Tuning a nanobody against a response regulator domain

The target was a response regulatory domain, a fold best known from bacterial two-component signaling. The site lay mainly along a helix near its N-terminus, where acidic side chains flanked a hydrophobic patch.

Target sequence: MRKILAVDDDKDILEVLQFILEDSGYQVDTLSDGHQLFECLNNSLPDLILMDIMLNGLDGRDLCKNVKLNIKTHSIPVIMISASHTISDVLKQDCAPDDFLAKPFDINILLNKIQRQFAA

Starting nanobody: QVQLVESGGGSVQAGGSLRLSCAASGVTLSTAVIGWFRQAPGKQREFVAAIARYRGSTYYADSVKGRFTITRDNAKNTMYLQMDSLKPEDTAVYYCNAYYKSSSGRRTTYWGQGTQVTVSS

Predicted structure:
């Protein structure tokens, strides 16, 4: 069973994601406080991270960069989720995420993007 | 014993409307993430709409956004899906569900039996 970590400061979106992804056969952990990301990763490594860019007090792009620079976590796929429509700018940055999805997003499109990451 | 019972399905011409109902017993819908999924013949079940638990935020698939509305009536312990401007591609069996998290953190999803919606051109 593949494990997904969803990081977003909105508890409603986290619980909806947990529901939908668990229904799809994934094990899902949620994190509402991005400051705890690396403590969480030290305890358990997911197979994929969903990460919102706008985390209260943090920028998810910086967290993604740190995941990609860390020897223990750099191979974990990261899909960034943002209210921004600047997908190309995010994908061009150093230590870019593996994929990007603009808010508001179609949950079915998100599921397809996740499946593609696990198929690759 | 938890039961979710859908009603309100049927046949309608394209451009028409239907209202699906889902009555719950054995669980309180206001304490769950509630939603609707659908499955067309030969296709995988797909997400349609949900109401989240904390602020009651609503979520819709892009294919139904602006045409479908999910609501909840806490007094009747019933959820609804108002479907307007129906298209033949909306033809499917529609399932209501409730995603429930117990005090111990155990997560359970309850499903209805499904109700058929058929939209003819």
């Amino acid at each position: 069973m593949r494990k997904i970590l969803a990081v977003d400061d909105d508890k409603d979106i986290l619980e909806v994601l947990q529901f939908i992804l668990e229904d799809s056969g994934y094990q899902v952990d949620t994190l509402s406080d991005g400051h705890q990301l690396f403590e969480c990763l030290n305890n358990s490594l997911p197979d994929l991270i969903l990460m919102d860019i706008m985390l209260n007090g943090l920028d998810g792009r910086d967290l993604c960069k740190n995941v990609k620079l860390n020897i223990k976590t750099h191979s974990i796929p990261v899909i960034m989720i943002s209210a921004s429509h600047t997908i190309s700018d995010v994908l061009k940055q150093d230590c870019a995420p593996d994929d990007f999805l603009a808010k508001p997003f179609d949950i079915n499109i998100l599921l397809n993007k996740i499946q593609r990451q696990f198929a690759a | 014993q938890v039961q979710l019972v859908e009603s309100g399905g049927g046949s309608v011409q394209a451009g028409g409307s239907l209202r699906l109902s889902c009555a719950a017993s054995g669980v309180t819908l206001s304490t769950a993430v509630i939603g609707w999924f659908r499955q067309a013949p030969g296709k995988q079940r797909e997400f349609v709409a949900a109401i989240a638990r904390y602020r009651g935020s609503t979520y819709y698939a892009d294919s139904v956004k602006g045409r479908f509305t999910i609501t909840r009536d806490n007094a009747k312990n019933t959820m609804y899906l108002q479907m307007d401007s129906l298209k033949p591609e909306d033809t499917a069996v529609y399932y209501c569900n409730a995603y429930y998290k117990s005090s111990s953190g155990r997560r359970t999803t309850y499903w209805g039996q499904g109700t058929q919606v058929t939209v003819s051109s």

Residues are numbered sequentially along each chain, not by an antibody scheme. Every structure and binding effect here was computed, and however reasonable they look, none was measured.

At the start, the nanobody's CDR2 loop gathered around the target's Asp10, Asp12 and Glu15, while CDR3 reached the target's Gln18, Phe19 and Glu22. Framework residues met Phe19, Ile20, Asp23 and Ile107 on the target. Each round mutated the best design so far and was judged against it, and only improvements were carried forward.

In round 1, S57K/R107L was predicted to be harmful. The binder's Ser57 in CDR2 had hydrogen-bonded to the target's Asp12, whereas lysine found no steady partner. In CDR3, Leu107 gave up arginine's salt bridge to the target's Glu22 and only grazed Gln18. Either lost polar contact could have been responsible.

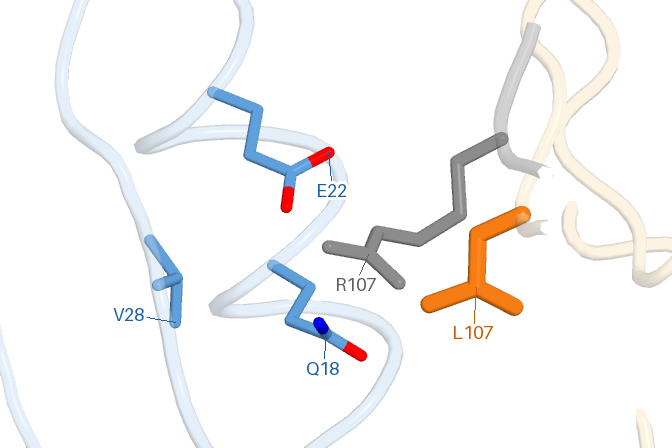
R107L near the target's Gln18 and Glu22, with the old side chain in gray, the new one in orange and target residues in blue. Throughout, dashed lines are the polar contacts of just the one model drawn; a bond that most other predictions lack is treated as absent in the text.

Round 2 tried R53K/R55E/R107K/T108Q, and computed binding fell sharply. No reliable binding pose emerged. The binder's Arg53 and Arg55 had formed salt bridges with the target's Glu15 and Asp10, so an acid at position 55 plausibly turned attraction into repulsion, though the mutations could not be separated.

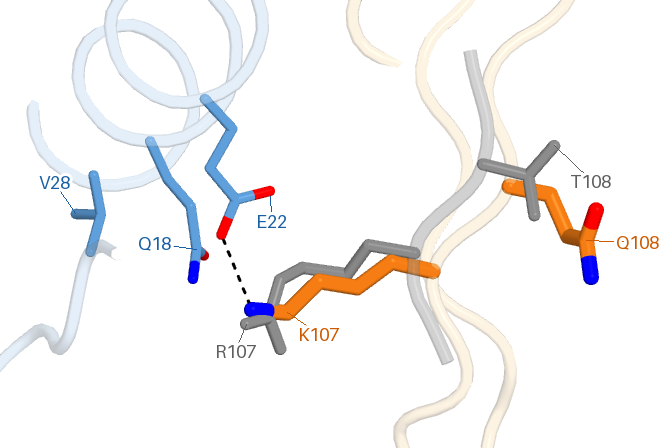
R107K and T108Q, with the target's Gln18, Glu22 and Val28.

A52M/G56N/Y99S/R107K, in round 3, made a far poorer predicted binder, again without a trustworthy pose. The binder's small Ala52 and Gly56 had sat beside the target's Asp12, where larger residues may have been crowded. Serine also removed the ring that the binder's Tyr99 had laid against the target's Glu15 and Phe19.

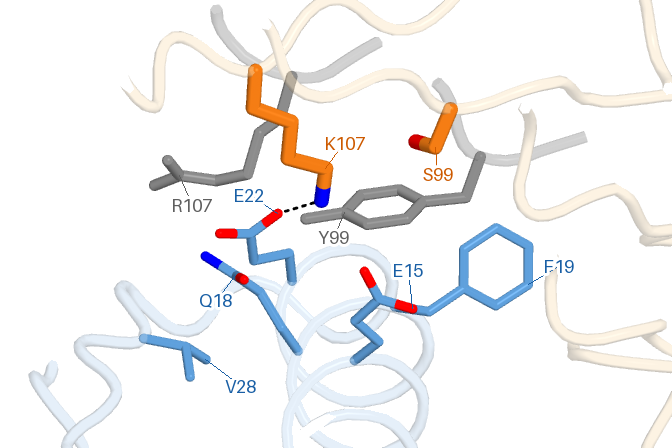
R107K and Y99S, with the target's Glu15, Gln18, Phe19 and Glu22.

Round 4's T31E/A32V was predicted to be harmless, but no improvement. Neither CDR1 position touched the target steadily before or after, which fit the neutral result despite small contact shifts elsewhere. The starting design stayed in place.

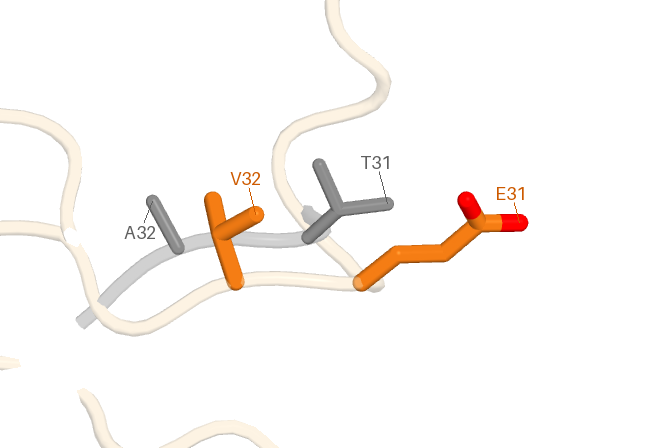
T31E and A32V, with no target residue near enough to draw.

With V33I/Y54F/Y59F/Y99S in round 5, computed binding went up. The binder's Ile33 kept valine's contact with the target's Glu15 and Phe19 and extended to Val16. Its Phe54 lay against the target's Lys11 and Glu15, and Phe59 covered Ile13 and Val16 as tyrosine had. Ser99 lost the hydrogen bond to the target's Glu22 but still touched Phe19, which the binder's Phe47 and Ala50 now reached too. Better burial of the hydrophobic patch was a likely explanation, and all four mutations entered the best design so far.

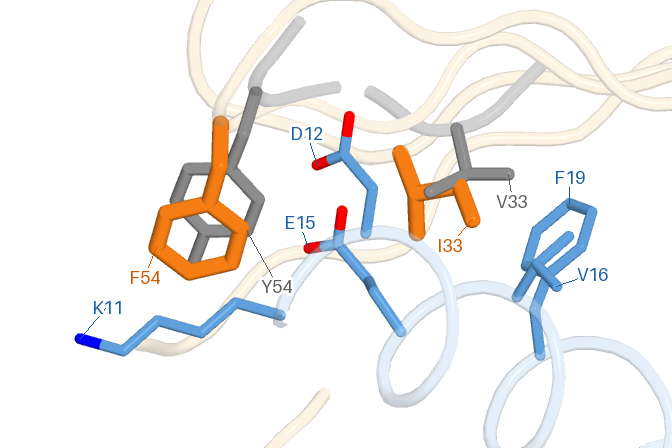
Y54F and V33I among the target's Lys11, Asp12, Glu15, Val16 and Phe19.

Round 6 brought I33L/A52P/F54L/G56L, which was computed to be strongly unfavorable. The binder's Leu33 kept isoleucine's partners, and Pro52 and Leu56 both touched the target's Asp12. But Leu54 only brushed the target's Lys11 and Glu15, where the ring had packed, and the binder's Phe47 and Ala50 left the target's Phe19. The lost ring and a stiffer CDR2 may both have hurt.

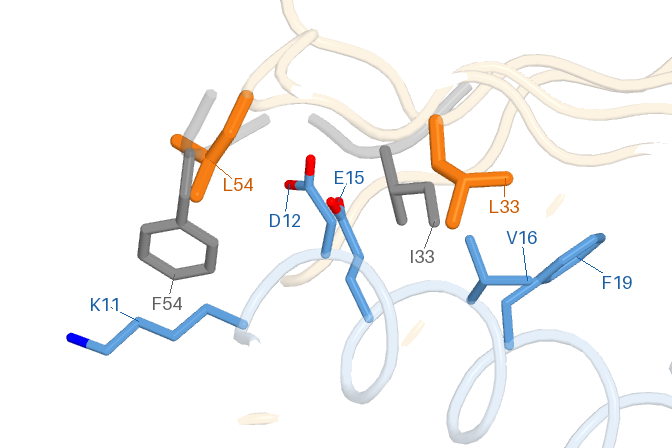
I33L and F54L beside the target's Lys11, Asp12, Glu15, Val16 and Phe19.

The round 7 variant, I34P/R53A/R55K/R107S, was predicted to bind much more weakly. The binder's Ala53 could not form a salt bridge with the target's Glu15, and Lys55 did not keep the one with Asp10. Ser107 hydrogen-bonded to the target's Glu22, while Pro34 lost a faint contact with Phe19. Losing charge pairs on such an acidic surface seemed the likeliest cause.

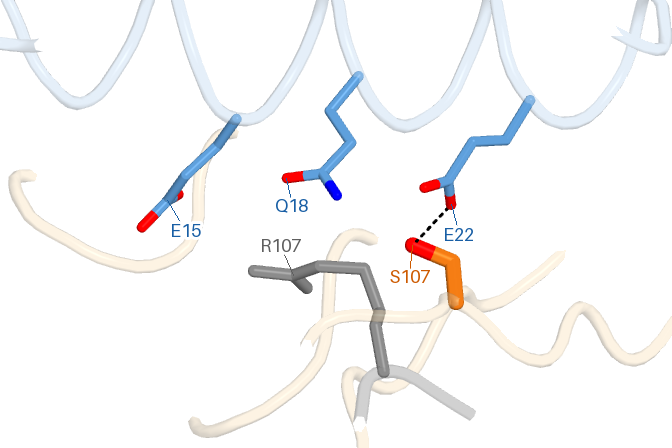
R107S with the target's Glu15, Gln18 and Glu22.

In round 8, A52G/R53Q/F59H/R107Y sent computed binding far down and left no dependable pose. Neutral glutamine replaced the binder's charged partner for the target's Glu15, and a more polar histidine replaced the ring over Ile13 and Val16. Both looked like poor chemical matches, although neither could be blamed alone.

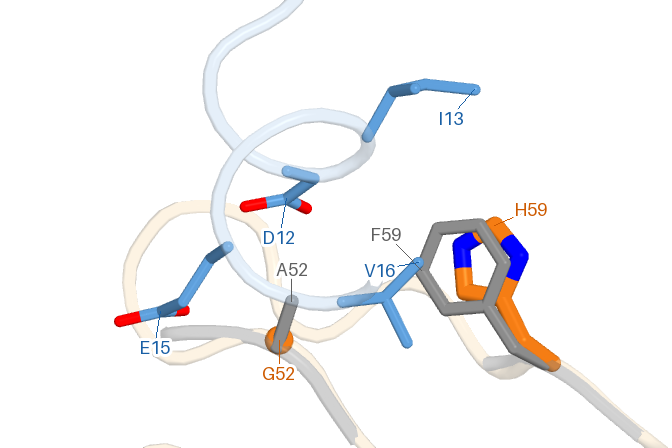
F59H and A52G laid onto the earlier design's pose, near the target's Asp12, Ile13, Glu15 and Val16.

Round 9's F54Y/R107K was predicted to be helpful. The binder's Tyr54 made the same contacts as phenylalanine. Its Arg107 had by then been engaging only the target's Gln18, whereas Lys107 packed on Gln18 and Glu22 and formed a salt bridge with the latter. That charge pair was the most visible explanation, though it was not tested separately. The pair became part of the best design so far.

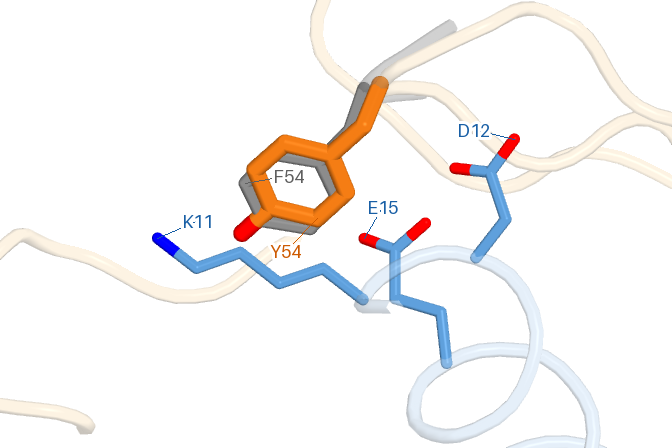
F54Y against the target's Lys11, Asp12 and Glu15.

I33E/A50M followed in round 10 and was predicted to be very harmful. The binder's Glu33 put a negative charge beside the target's Glu15 and lost contact with Val16 and Phe19. Met50 in CDR2 reached both of those hydrophobic residues, but any benefit was apparently outweighed, probably by the repulsion.

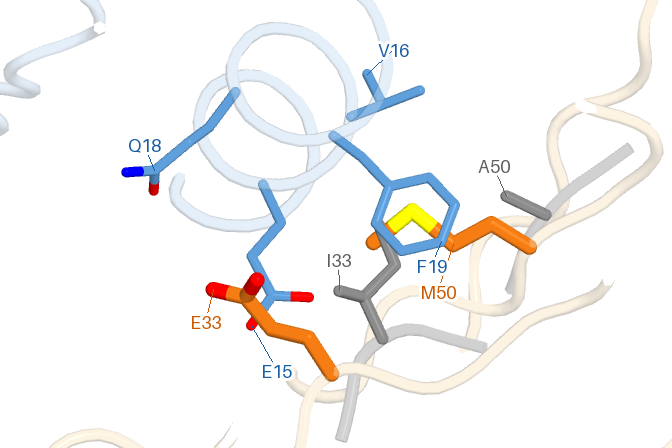
I33E and A50M near the target's Glu15, Val16, Gln18 and Phe19.

For round 11, G35R/A52D/Y54W/K101Y gave a much poorer predicted binder whose placement was uncertain. Asp52 would have put an acid beside the target's Asp12, and Arg35 a bulky charge near its Phe19. The binder also lost Lys101, which had hydrogen-bonded to the target's Gln18. Without a pose, these remained only suspects.

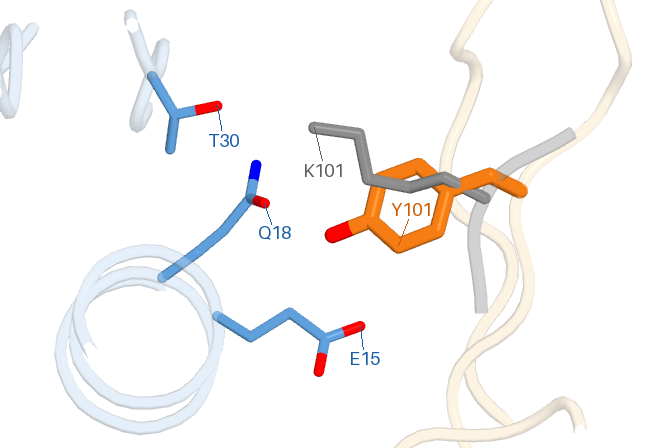
K101Y laid onto the earlier design's pose, with the target's Glu15, Gln18 and Thr30.

Computed binding went down in round 12 with I33V/S57A. The binder's Val33 no longer reached the target's Val16. Ala57 kept the backbone hydrogen bond to the target's Asp12 but lost the one from serine's hydroxyl. Echoing round 1, this suggested that the hydroxyl mattered, though the shorter residue 33 may have contributed.

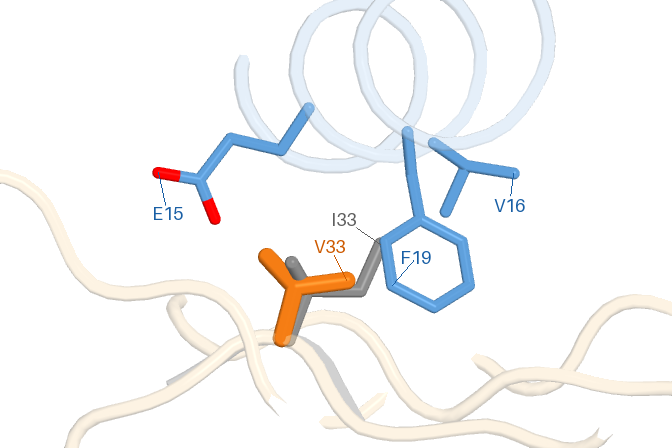
I33V facing the target's Glu15, Val16 and Phe19.

Round 13, I34L/R53I/Y54E/F59I, was computed to be highly unfavorable, and no convincing complex formed. The binder lost Arg53 and the rings at positions 54 and 59. It also gained an acid where Tyr54 had touched the target's Glu15, so CDR2 probably suited the helix less in both charge and shape.

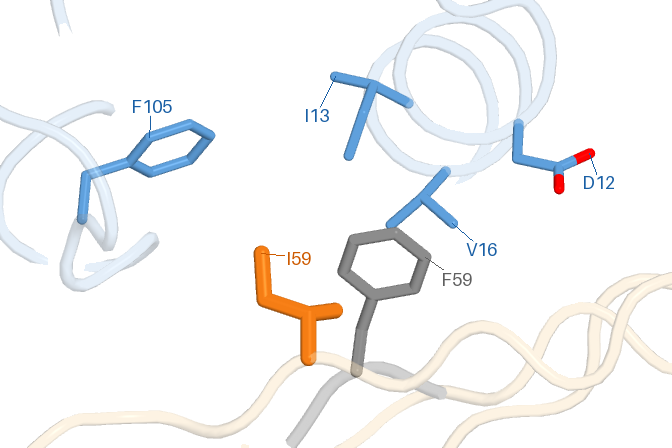
F59I with the target's Asp12, Ile13, Val16 and Phe105.

With S57F/F59Y, the round 14 design was predicted to bind far more weakly. The binder's Tyr59 kept the packing on the target's Ile13 and Val16, but Phe57 lost serine's hold on Asp12. The binder's Tyr54 also slipped off the target's Glu15, hinting that the bulky residue 57 had disturbed the loop.

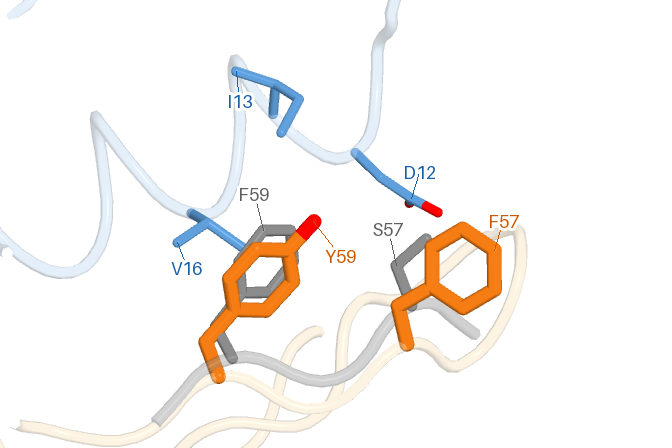
F59Y and S57F near the target's Asp12, Ile13 and Val16.

Round 15 introduced I33S/G56S, and computed binding held about level. The binder's Ser33 traded packing on the target's Glu15 and Val16 for a hydrogen bond to Glu15, and its Lys101 gained a salt bridge to that same residue. Ser56 preserved glycine's backbone bond to the target's Asp12. Polar gains seemed to offset lost packing, and the round 9 design was retained.

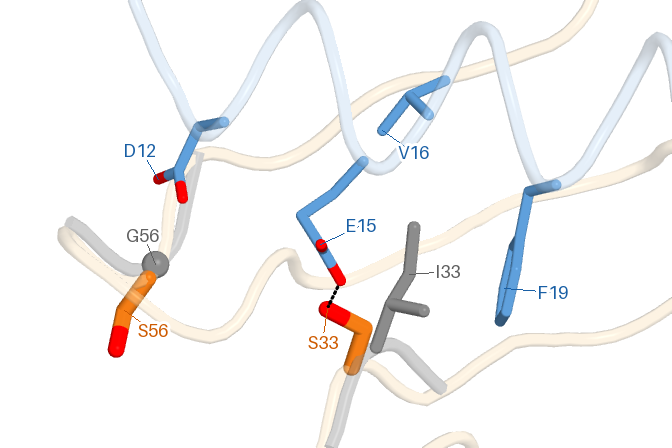
I33S and G56S with the target's Asp12, Glu15, Val16 and Phe19.

In round 16, R53K/Y54T/S57L/F59I was predicted to be severely harmful. Despite its charge, the binder's Lys53 made no salt bridge with the target's Glu15. Thr54 hydrogen-bonded to Glu15 but lost the ring's packing. Leu57 touched the target's Ile13 but had no hydroxyl for Asp12, and Ile59 kept only Val16. The new contacts apparently could not cover these losses.

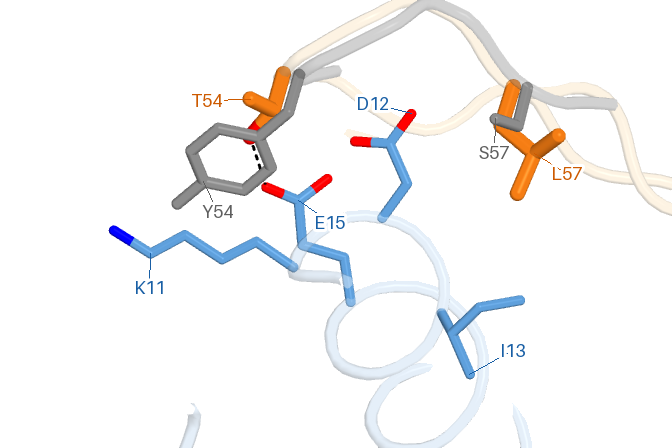
Y54T and S57L beside the target's Lys11, Asp12, Ile13 and Glu15.

Computed binding dropped steeply with R53E/G56T in round 17. The binder's Glu53 replaced a salt bridge to the target's Glu15 with a like-charge encounter, and Thr56 lost the backbone hydrogen bond to Asp12. Repulsion was a likely cause, though the branched threonine may also have strained the loop.

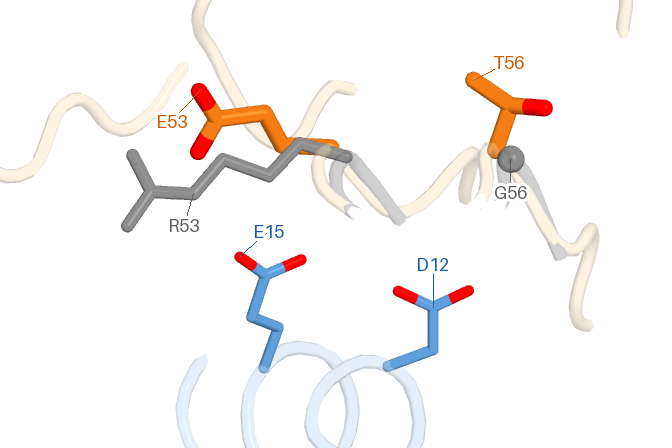
R53E and G56T next to the target's Asp12 and Glu15.

Round 18 combined T31E/I33T/I34V/S99M, and the result was predicted to bind more tightly. The binder's Thr33 gave up the target's Val16 but hydrogen-bonded to Glu15 while still packing on it and Phe19. Met99 spread across the target's Glu15, Gln18 and Phe19, where serine had touched only Phe19, and the binder's Lys101 gained a salt bridge to Glu15. Glu31 and Val34 made little or no contact, so positions 33 and 99 were the probable contributors. All four mutations were kept.

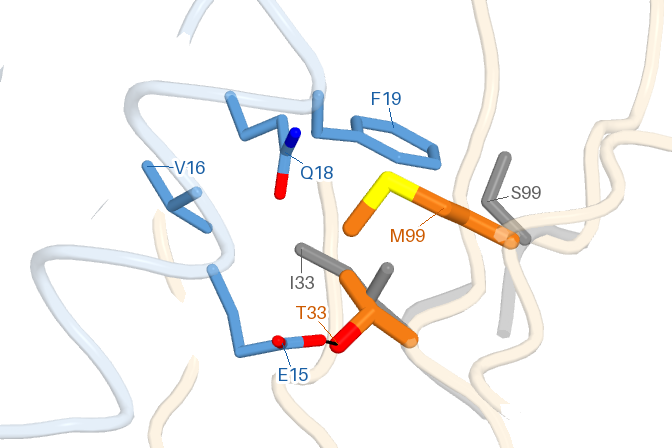
I33T and S99M against the target's Glu15, Val16, Gln18 and Phe19.

That design was the best overall, a far better predicted binder than the start, with a confidently modelled interface. Its net changes were T31E/V33T/I34V/Y59F/Y99M/R107K.

Final nanobody: QVQLVESGGGSVQAGGSLRLSCAASGVTLSEATVGWFRQAPGKQREFVAAIARYRGSTFYADSVKGRFTITRDNAKNTMYLQMDSLKPEDTAVYYCNAMYKSSSGRKTTYWGQGTQVTVSS

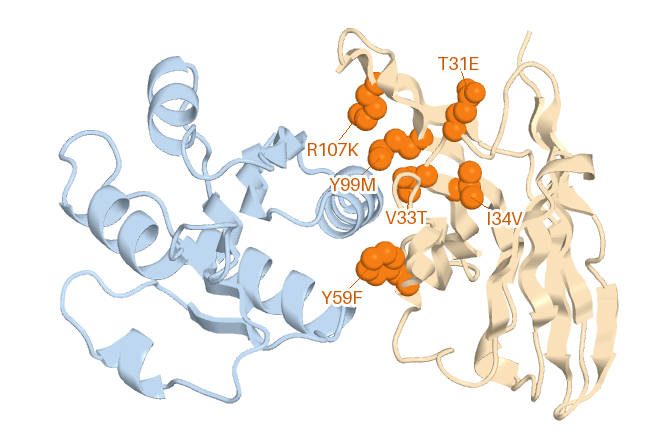
The whole final complex, with the target in pale blue, the binder in pale orange and side chains that differ from the start as orange spheres.

The predictions favored a binder that answered the target's acids with positive charges and hydroxyls. Binder Arg55 paired with Asp10, Arg53 and Lys101 with Glu15, Lys107 with Glu22, and framework Arg45 with Asp23. The binder's Ser57 and CDR2 backbone held the target's Asp12, and Thr33 offered Glu15 a hydroxyl while still packing, although isoleucine and serine also served there.

Alongside these, the predictions favored covering the hydrophobic patch, with the binder's Phe37, Phe47 and Met99 around the target's Phe19 and a ring at binder position 59 over Ile13 and Val16. A tyrosine or phenylalanine at binder position 54 suited the target's Lys11 and Glu15. They disfavored designs with acids at binder positions 33 or 52 through 55, bulky residues at 52, 56 or 57, or any tested replacement of Arg53 or Ser57. Because mutations always came in groups, each of these preferences remained an inference.